A methionine on a surface loop, with a second methionine right beside it, is the landmark of this site on the target, a PTS EIIA type-1 domain-containing protein from Erysipelotrichaceae. The binder is a helical minibinder of 84 residues. Every structure here is computed, and every effect reported rests on a prediction about the interface, with nothing measured.

Target sequence: MFKLFKKEKSQNVYSPMNGKYVALENVKDEVFASKMMGDGFAIEPDELKIFAPLNGKVSMVAKTKHAIGITTNDGIELLIHFGLDTVALNGEGMNVLVNEGDEVVRGMQLMEGDANFLKQKQIDVTTMVILMSESKISKRLETDKNVSIDDVIMVCDKK

Starting binder: MEEIRAIFREFFKAIKDAHESELSRVVAKFKDRFLSALYEELEKKKGPKSPKEYKKAYKKLKKLAERVLQKLMDFFGIDRDDDN

Predicted structure:
Amino acid sequence: MFKLFKKEKSQNVYSPMNGKYVALENVKDEVFASKMMGDGFAIEPDELKIFAPLNGKVSMVAKTKHAIGITTNDGIELLIHFGLDTVALNGEGMNVLVNEGDEVVRGMQLMEGDANFLKQKQIDVTTMVILMSESKISKRLETDKNVSIDDVIMVCDKK
Amino acid sequence: MEEIRAIFREFFKAIKDAHESELSRVVAKFKDRFLSALYEELEKKKGPKSPKEYKKAYKKLKKLAERVLQKLMDFFGIDRDDDN
């Protein structure tokens, strides 16, 4: 805790899923690929389970269960958006395991998808992590490769 | 583009913290700010554009910003009172 008061703090952002890293500009949805909503990254998942990419508090769970917001104590805000056009599923095929206000630690499971249902609906399950705070990304993975939830994907500076 | 992202970041924070009775007012305020930012973004790009090309670029950028706004409103379950 003393580090919050003495130095600029950087925050590691781990992969929320096991899968393949995708640069945000390569996501097949212009809203995300343009980075107009924010900078970040994406994962093409091997497994439809989403884990907390950092320690924080759940700040938002979308009514249609397709997105979760996490805020850190030092004000970094992440939006995790499961799949493309998944708001249209109205919560089907997605099971959110946390509530708004919950404290989470890195690696804690946040939600899971029903692989059979989503495959039947032909859903693109590419999942985006968007930085929704003023923080700068000082370091990020730059090449497509397989990652696990234990890999740091990007580093956010507190300012 | 960074200016537009900053407005969406402020919108996200404002909506997250807003009392339910203030949501329409917050949305209206940030909608005006988005329009201003779109004009400024096109001004910064200072392309040698014909009036027709300028109008096309503005229309495309506006559509994208509206889609981003809609996704943010969907996250918080905010209905748009003026349906389109």

The binder presents its first and third helices. Its Met1, Ile4, Arg5, Phe8, Leu64 and Val68 gather around that landmark, target Met36, while its Val68, Lys71, Leu72 and Phe75 touch target Met37. Binder Arg67 and Lys71 pair with an acidic edge formed by target Asp29 and Glu30. Elsewhere, binder Arg9 and Phe12 rest on target Met132, and binder Lys16 pairs with target Glu77.

Each mutant is built on the best design so far, called the reference, and compared with it. All substitutions are in the binder.

## Mutant 1: positions 5 and 16

Arg5→His/Lys16→Gln takes predicted binding down from the reference. In the first helix, His5 keeps arginine's hydrogen bond to the backbone of target Lys35 and still touches Met36, but the shorter side chain no longer lies against Lys35 and Gly38. Neutral Gln16 gives up the salt bridge to target Glu77. Either loss could contribute, and the starting design remains the reference.

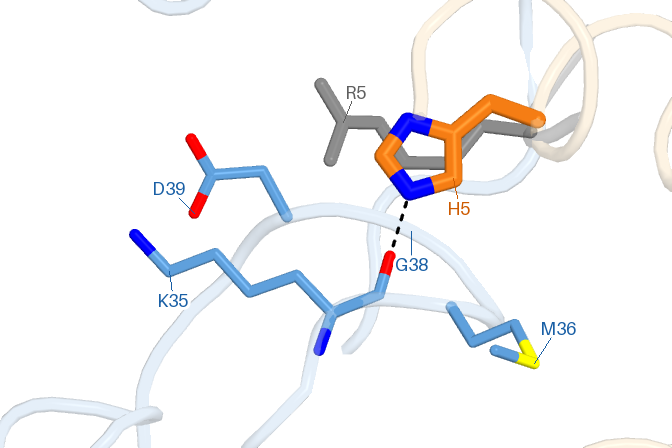
Arg5→His beside target Lys35, Met36, Gly38 and Asp39, with the old side chain gray, the new one orange and target residues blue. Dashes in these pictures mark polar contacts in a single prediction; the text goes by what most predictions agree on, which may be fewer bonds.

## Mutant 2: positions 5, 12 and 72

For Arg5→Glu/Phe12→Asp/Leu72→Ile, the computed verdict is a severely impaired binder. The model cannot place it reliably on the target, so its contacts are unknown. Carboxylates replace side chains that lay on target Met36 and Met132, plausibly a poor match for those nonpolar surfaces, while isoleucine reshapes the residue facing Met37. None is kept.

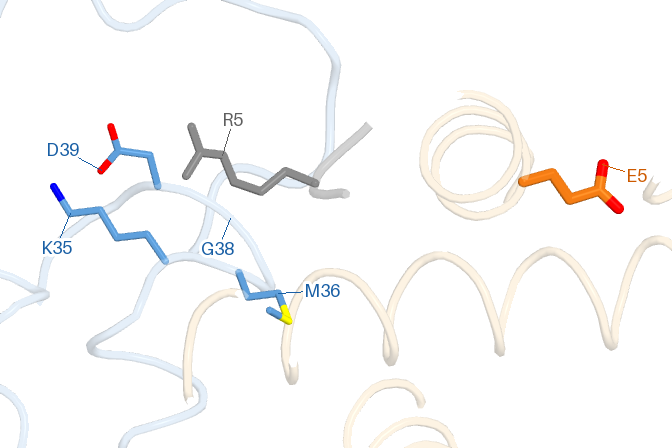
Arg5→Glu laid onto the earlier design's pose, near target Lys35, Met36, Gly38 and Asp39.

## Mutant 3: positions 68 and 75

With Val68→Thr/Phe75→Leu, predicted affinity climbs sharply. Both lie in the third helix. Thr68, similar in shape to valine, stays on target Val31 and Met36 but leaves Met37. Phe75 touched target Met37, Met60, His66, Ala67, Leu79 and His81; Leu75 packs only on Leu79 and forms a backbone-to-backbone hydrogen bond with Lys63.

Binder Arg5 also gains a hydrogen bond to the backbone of target Ser34, while binder Lys16 loses its salt bridge. The smaller leucine may let the binder seat better, though the substitutions are not tested apart. This mutant becomes the reference.

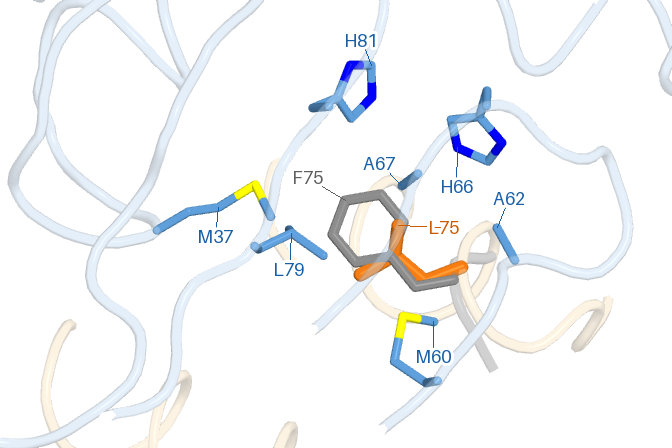
Phe75→Leu among target Met37, Met60, Ala62, His66, Ala67, Leu79 and His81.

## Mutant 4: positions 5, 9 and 39

Arg5→Lys/Arg9→Lys/Tyr39→Arg leaves predicted binding flat. Lys5 loses the hydrogen bonds to the target backbone but packs on Lys35 and Met36. Lys9 stays on target Met132 and adds a hydrogen bond to the backbone of Ser133, and binder Lys16 regains target Glu77. Position 39, in the second helix, has no lasting contact either way. Long, positive side chains seem interchangeable at 5 and 9, and the reference stands.

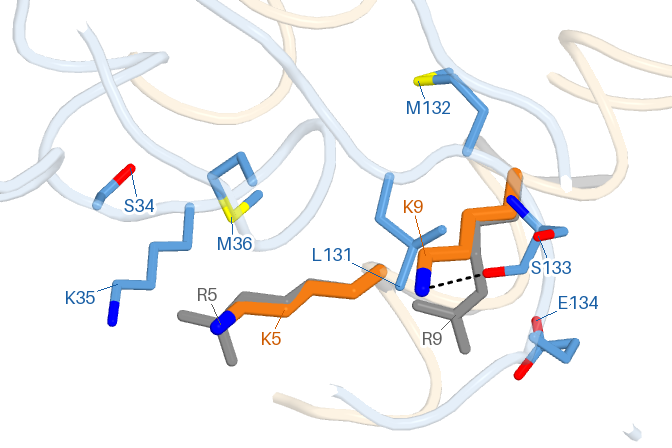
Arg9→Lys and Arg5→Lys with target Ser34 to Met36 and Leu131 to Glu134.

## Mutant 5: positions 8, 12 and 74

Phe8→Gln/Phe12→Leu/Asp74→Glu yields an impaired binder in the prediction. Gln8 leaves target Met36 for Met37, hydrogen bonding to its backbone. Phe12 covered target Glu77 and Met132, whereas Leu12 only grazes Met132. Glu74 touches target Val87 as aspartate did. Binder Met1 and Arg5 also lose their packing on Met36. Aromatic rings suit methionine side chains, so removing both is a likely cost. The mutant is dropped.

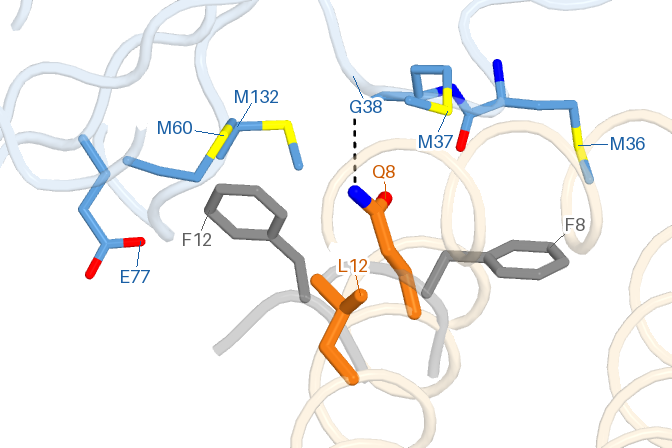
Phe8→Gln and Phe12→Leu near target Met36, Met37, Met60, Glu77 and Met132.

## Mutant 6: positions 8 and 71

Under Phe8→Trp/Lys71→Thr, modelled affinity falls steeply. Trp8 still packs on target Met36 and adds a hydrogen bond to its backbone. Thr71 keeps target Val31 and Met37 but loses Phe32 and the salt bridge to Asp29. Lysine supplies both a nonpolar stem and a charged tip, which threonine cannot match. That may explain the fall, although the bulkier tryptophan could share the blame. Neither is kept.

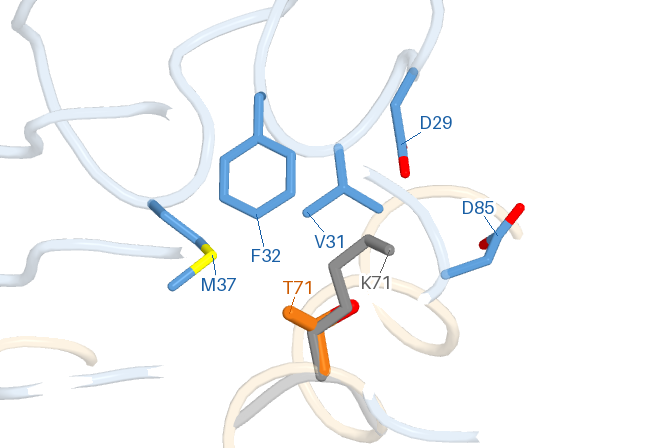
Lys71→Thr beside target Asp29, Val31, Phe32, Met37 and Asp85.

## Mutant 7: positions 16 and 67

Lys16→Glu/Arg67→Gln holds computed binding level with the reference. Lys16 was resting on target Ser59; Glu16 hydrogen bonds to it but sits near the like charge of Glu77. Gln67 loses the salt bridge to target Glu30 and only brushes Val31. Unless the effects cancel, neither positive charge appears essential. The reference is unchanged.

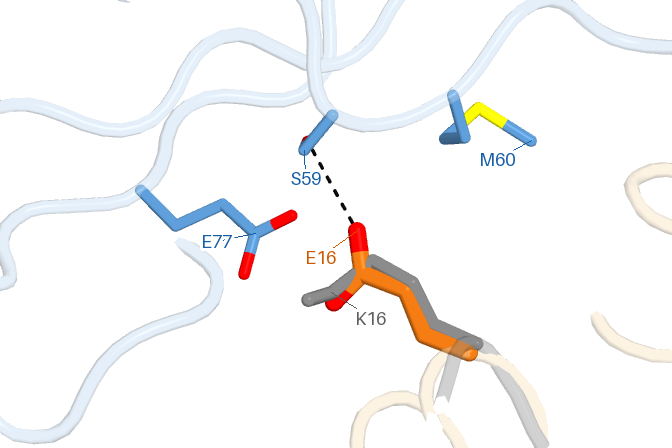
Lys16→Glu near target Ser59, Met60 and Glu77.

## Mutant 8: positions 12 and 72

The predicted verdict on Phe12→Arg/Leu72→Phe is a weaker binder. Arg12 turns packing on target Glu77 into a salt bridge and stays on Met132. Phe72 keeps target Met37 and reaches Met132 as well. However, binder Arg9 loses target Met132 and binder Phe76 loses target Met60. The new side chains may disturb their neighbours by more than they contribute, and neither is carried forward.

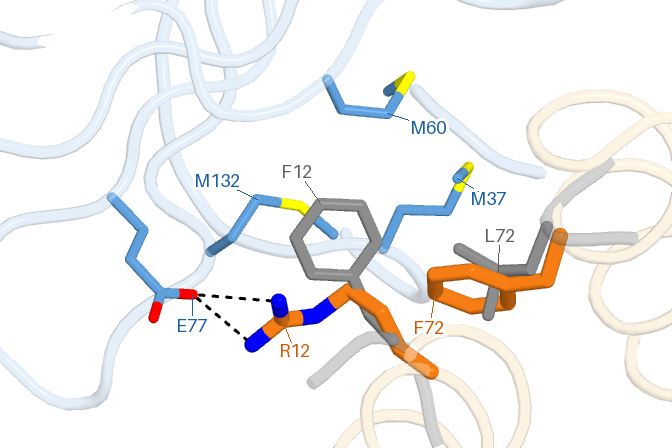
Phe12→Arg and Leu72→Phe with target Met37, Met60, Glu77 and Met132.

## Mutant 9: positions 8, 16 and 75

Where Phe8→Val/Lys16→Leu/Leu75→Glu is made, expected affinity drops heavily. Small Val8 trades target Met36 for Met37, and Leu16 adds target Met60 to its Ser59 contact. Glu75 remains against target Leu79 but loses the backbone bond to Lys63, and binder Arg5 loses its bonds to the target backbone. A charge against leucine and a missing ring over Met36 are both plausible costs. The reference stays.

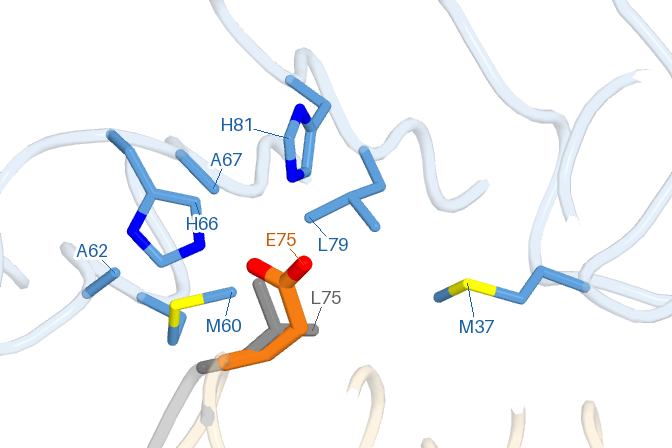
Leu75→Glu among target Met37, Met60, Ala62, His66, Ala67, Leu79 and His81.

## Mutant 10: positions 9 and 55

Arg9→Lys/Lys55→Glu makes no clear difference to predicted binding. Lys9 again retains target Met132 and bonds to the backbone of Ser133, while binder Lys16 recovers its salt bridge to target Glu77. Position 55, in the third helix, has no stable target contact with either charge. The added polar contacts bring no evident gain, and the mutant is set aside.

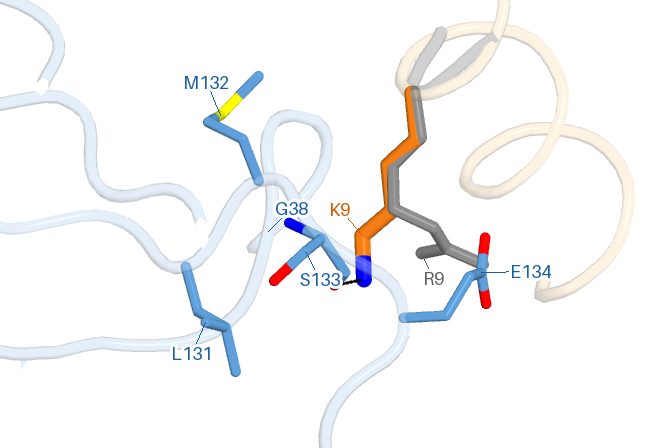
Arg9→Lys near target Gly38 and Leu131 to Glu134.

## Mutant 11: positions 9 and 75

Arg9→Lys/Leu75→Phe is computed to be a poorer binder. Lys9 now only skims target Met132, Ser133 and Glu134. The restored Phe75 spreads over target Met60, Ala67, Ile68 and Leu79 but loses the backbone bond to Lys63, and binder Phe12 leaves target Glu77. Because Lys9 was tolerated in earlier mutants, phenylalanine is the likelier cause: touching more residues need not mean fitting better. Leu75 stays.

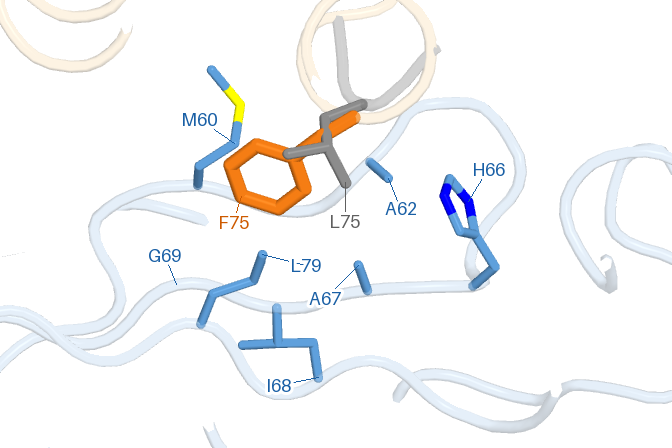
Leu75→Phe among target Met60, Ala62, His66, Ala67, Ile68, Gly69 and Leu79.

## Mutant 12: positions 40, 55 and 65

With Glu40→Arg/Lys55→Glu/Ala65→Val, predicted affinity rises. Position 40 lies in the second helix and the others in the third, and none holds a target contact before or after. Contacts therefore do not explain the gain; an effect on the binder's own packing or charge balance is possible. All three pass into the new reference.

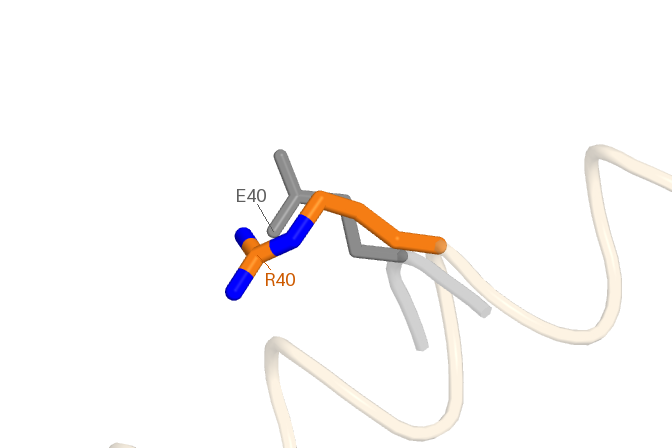
Glu40→Arg, with no target residue close enough to be drawn.

## Mutant 13: positions 6, 9 and 58

Ala6→Arg/Arg9→Lys/Tyr58→Phe keeps modelled binding about where it was. Arg6 reaches from the first helix to target Glu134 but hardly touches it. Lys9 keeps target Met132 and exchanges packing on Glu134 for the Ser133 backbone bond. Position 58 stays off the interface. These peripheral changes seem to matter little and are not retained.

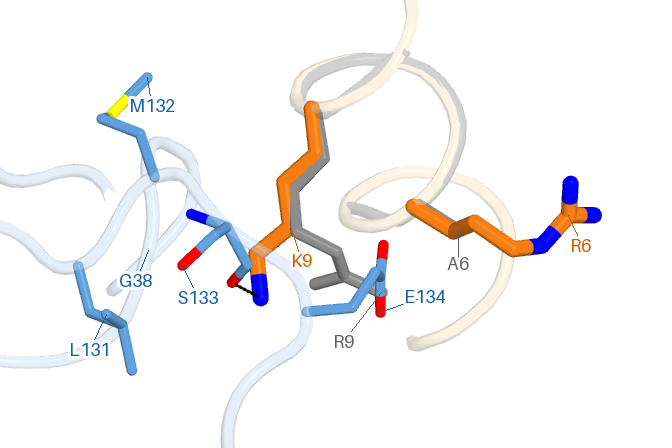
Arg9→Lys and Ala6→Arg near target Gly38 and Leu131 to Glu134.

## Mutant 14: positions 71, 75 and 76

For Lys71→Tyr/Leu75→Asp/Phe76→Trp, the prediction is an impaired binder. Tyr71 preserves the packing on target Val31, Phe32 and Met37, but its link to Asp29 becomes a hydrogen bond instead of a salt bridge. Asp75 leaves target Leu79 and hydrogen bonds to His66. Trp76 extends from target Met60 to Leu79 and Met132, which binder Arg9 loses. The lost ion pair and the acid at 75 are reasonable suspects, though neither is isolated. The reference holds.

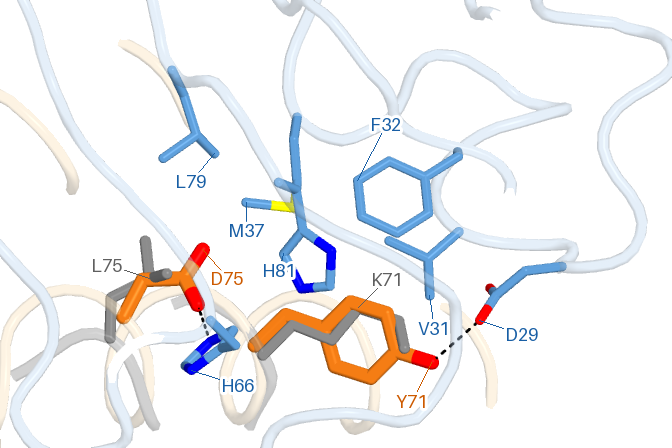
Lys71→Tyr and Leu75→Asp with target Asp29, Val31, Phe32, Met37, His66, Leu79 and His81.

## Mutant 15: positions 64 and 75

Given Leu64→Phe/Leu75→Val, computed affinity slips. In the third helix, Phe64 keeps target Glu30, Val31 and Met36 and adds Ser34. Val75 touches target Met60 and Ala67 as well as Leu79. The contacts broaden, so they offer no clear explanation, although valine is generally less comfortable in a helix than leucine. Both substitutions are discarded.

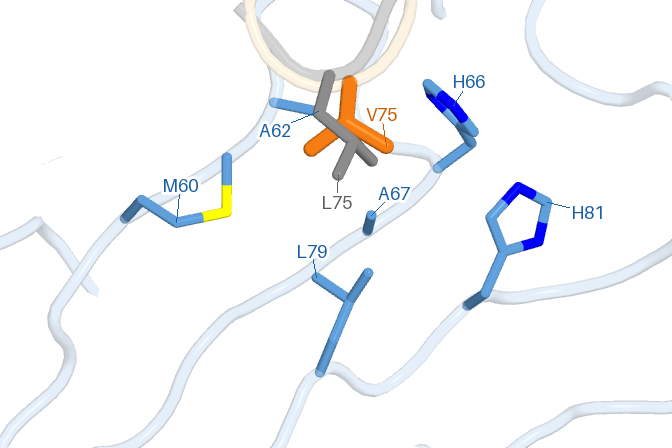
Leu75→Val among target Met60, Ala62, His66, Ala67, Leu79 and His81.

## The resulting design

The best design is mutant 12, which combines Val68→Thr/Phe75→Leu with Glu40→Arg/Lys55→Glu/Ala65→Val. It is predicted to bind far better than the start, through a confidently modelled interface.

Final binder: MEEIRAIFREFFKAIKDAHESELSRVVAKFKDRFLSALYRELEKKKGPKSPKEYEKAYKKLKKLVERTLQKLMDLFGIDRDDDN

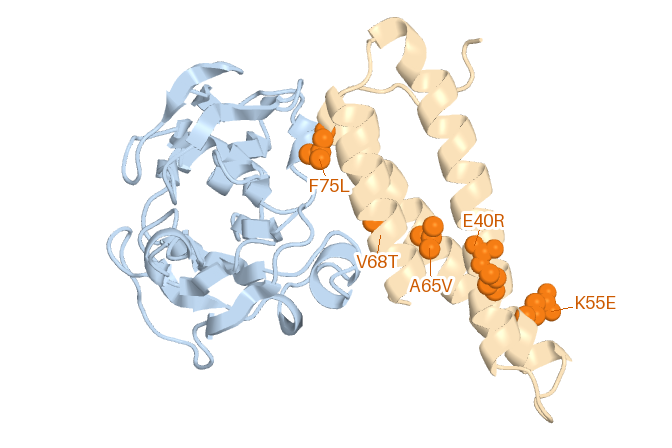
The final complex, with the target pale blue, the binder pale orange and side chains that differ from the start as orange spheres.

## What this target wants

The predictions favor close, mostly nonpolar cover for the target's methionines. Binder Phe8, Leu64 and Thr68 surround Met36, Leu72 meets Met37, Phe12 lies on Met132 and Phe76 on Met60. Against target Leu79, they favor leucine at binder position 75; mutants with phenylalanine, valine or an acid there all fare worse.

They also favor long, positive side chains at binder position 5, along the target's Lys35 and Met36, and at 71, where lysine crosses Val31, Phe32 and Met37 to pair with Asp29. Binder position 9 accepts arginine or lysine, and the charges at 16 and 67 appear negotiable.

The changes to avoid are replacing binder Phe8, Phe12 or Lys71, putting acids against the nonpolar patches, and adding bulk merely to touch more of the target. Since every mutant carries several substitutions, these preferences are inferences from recurring patterns.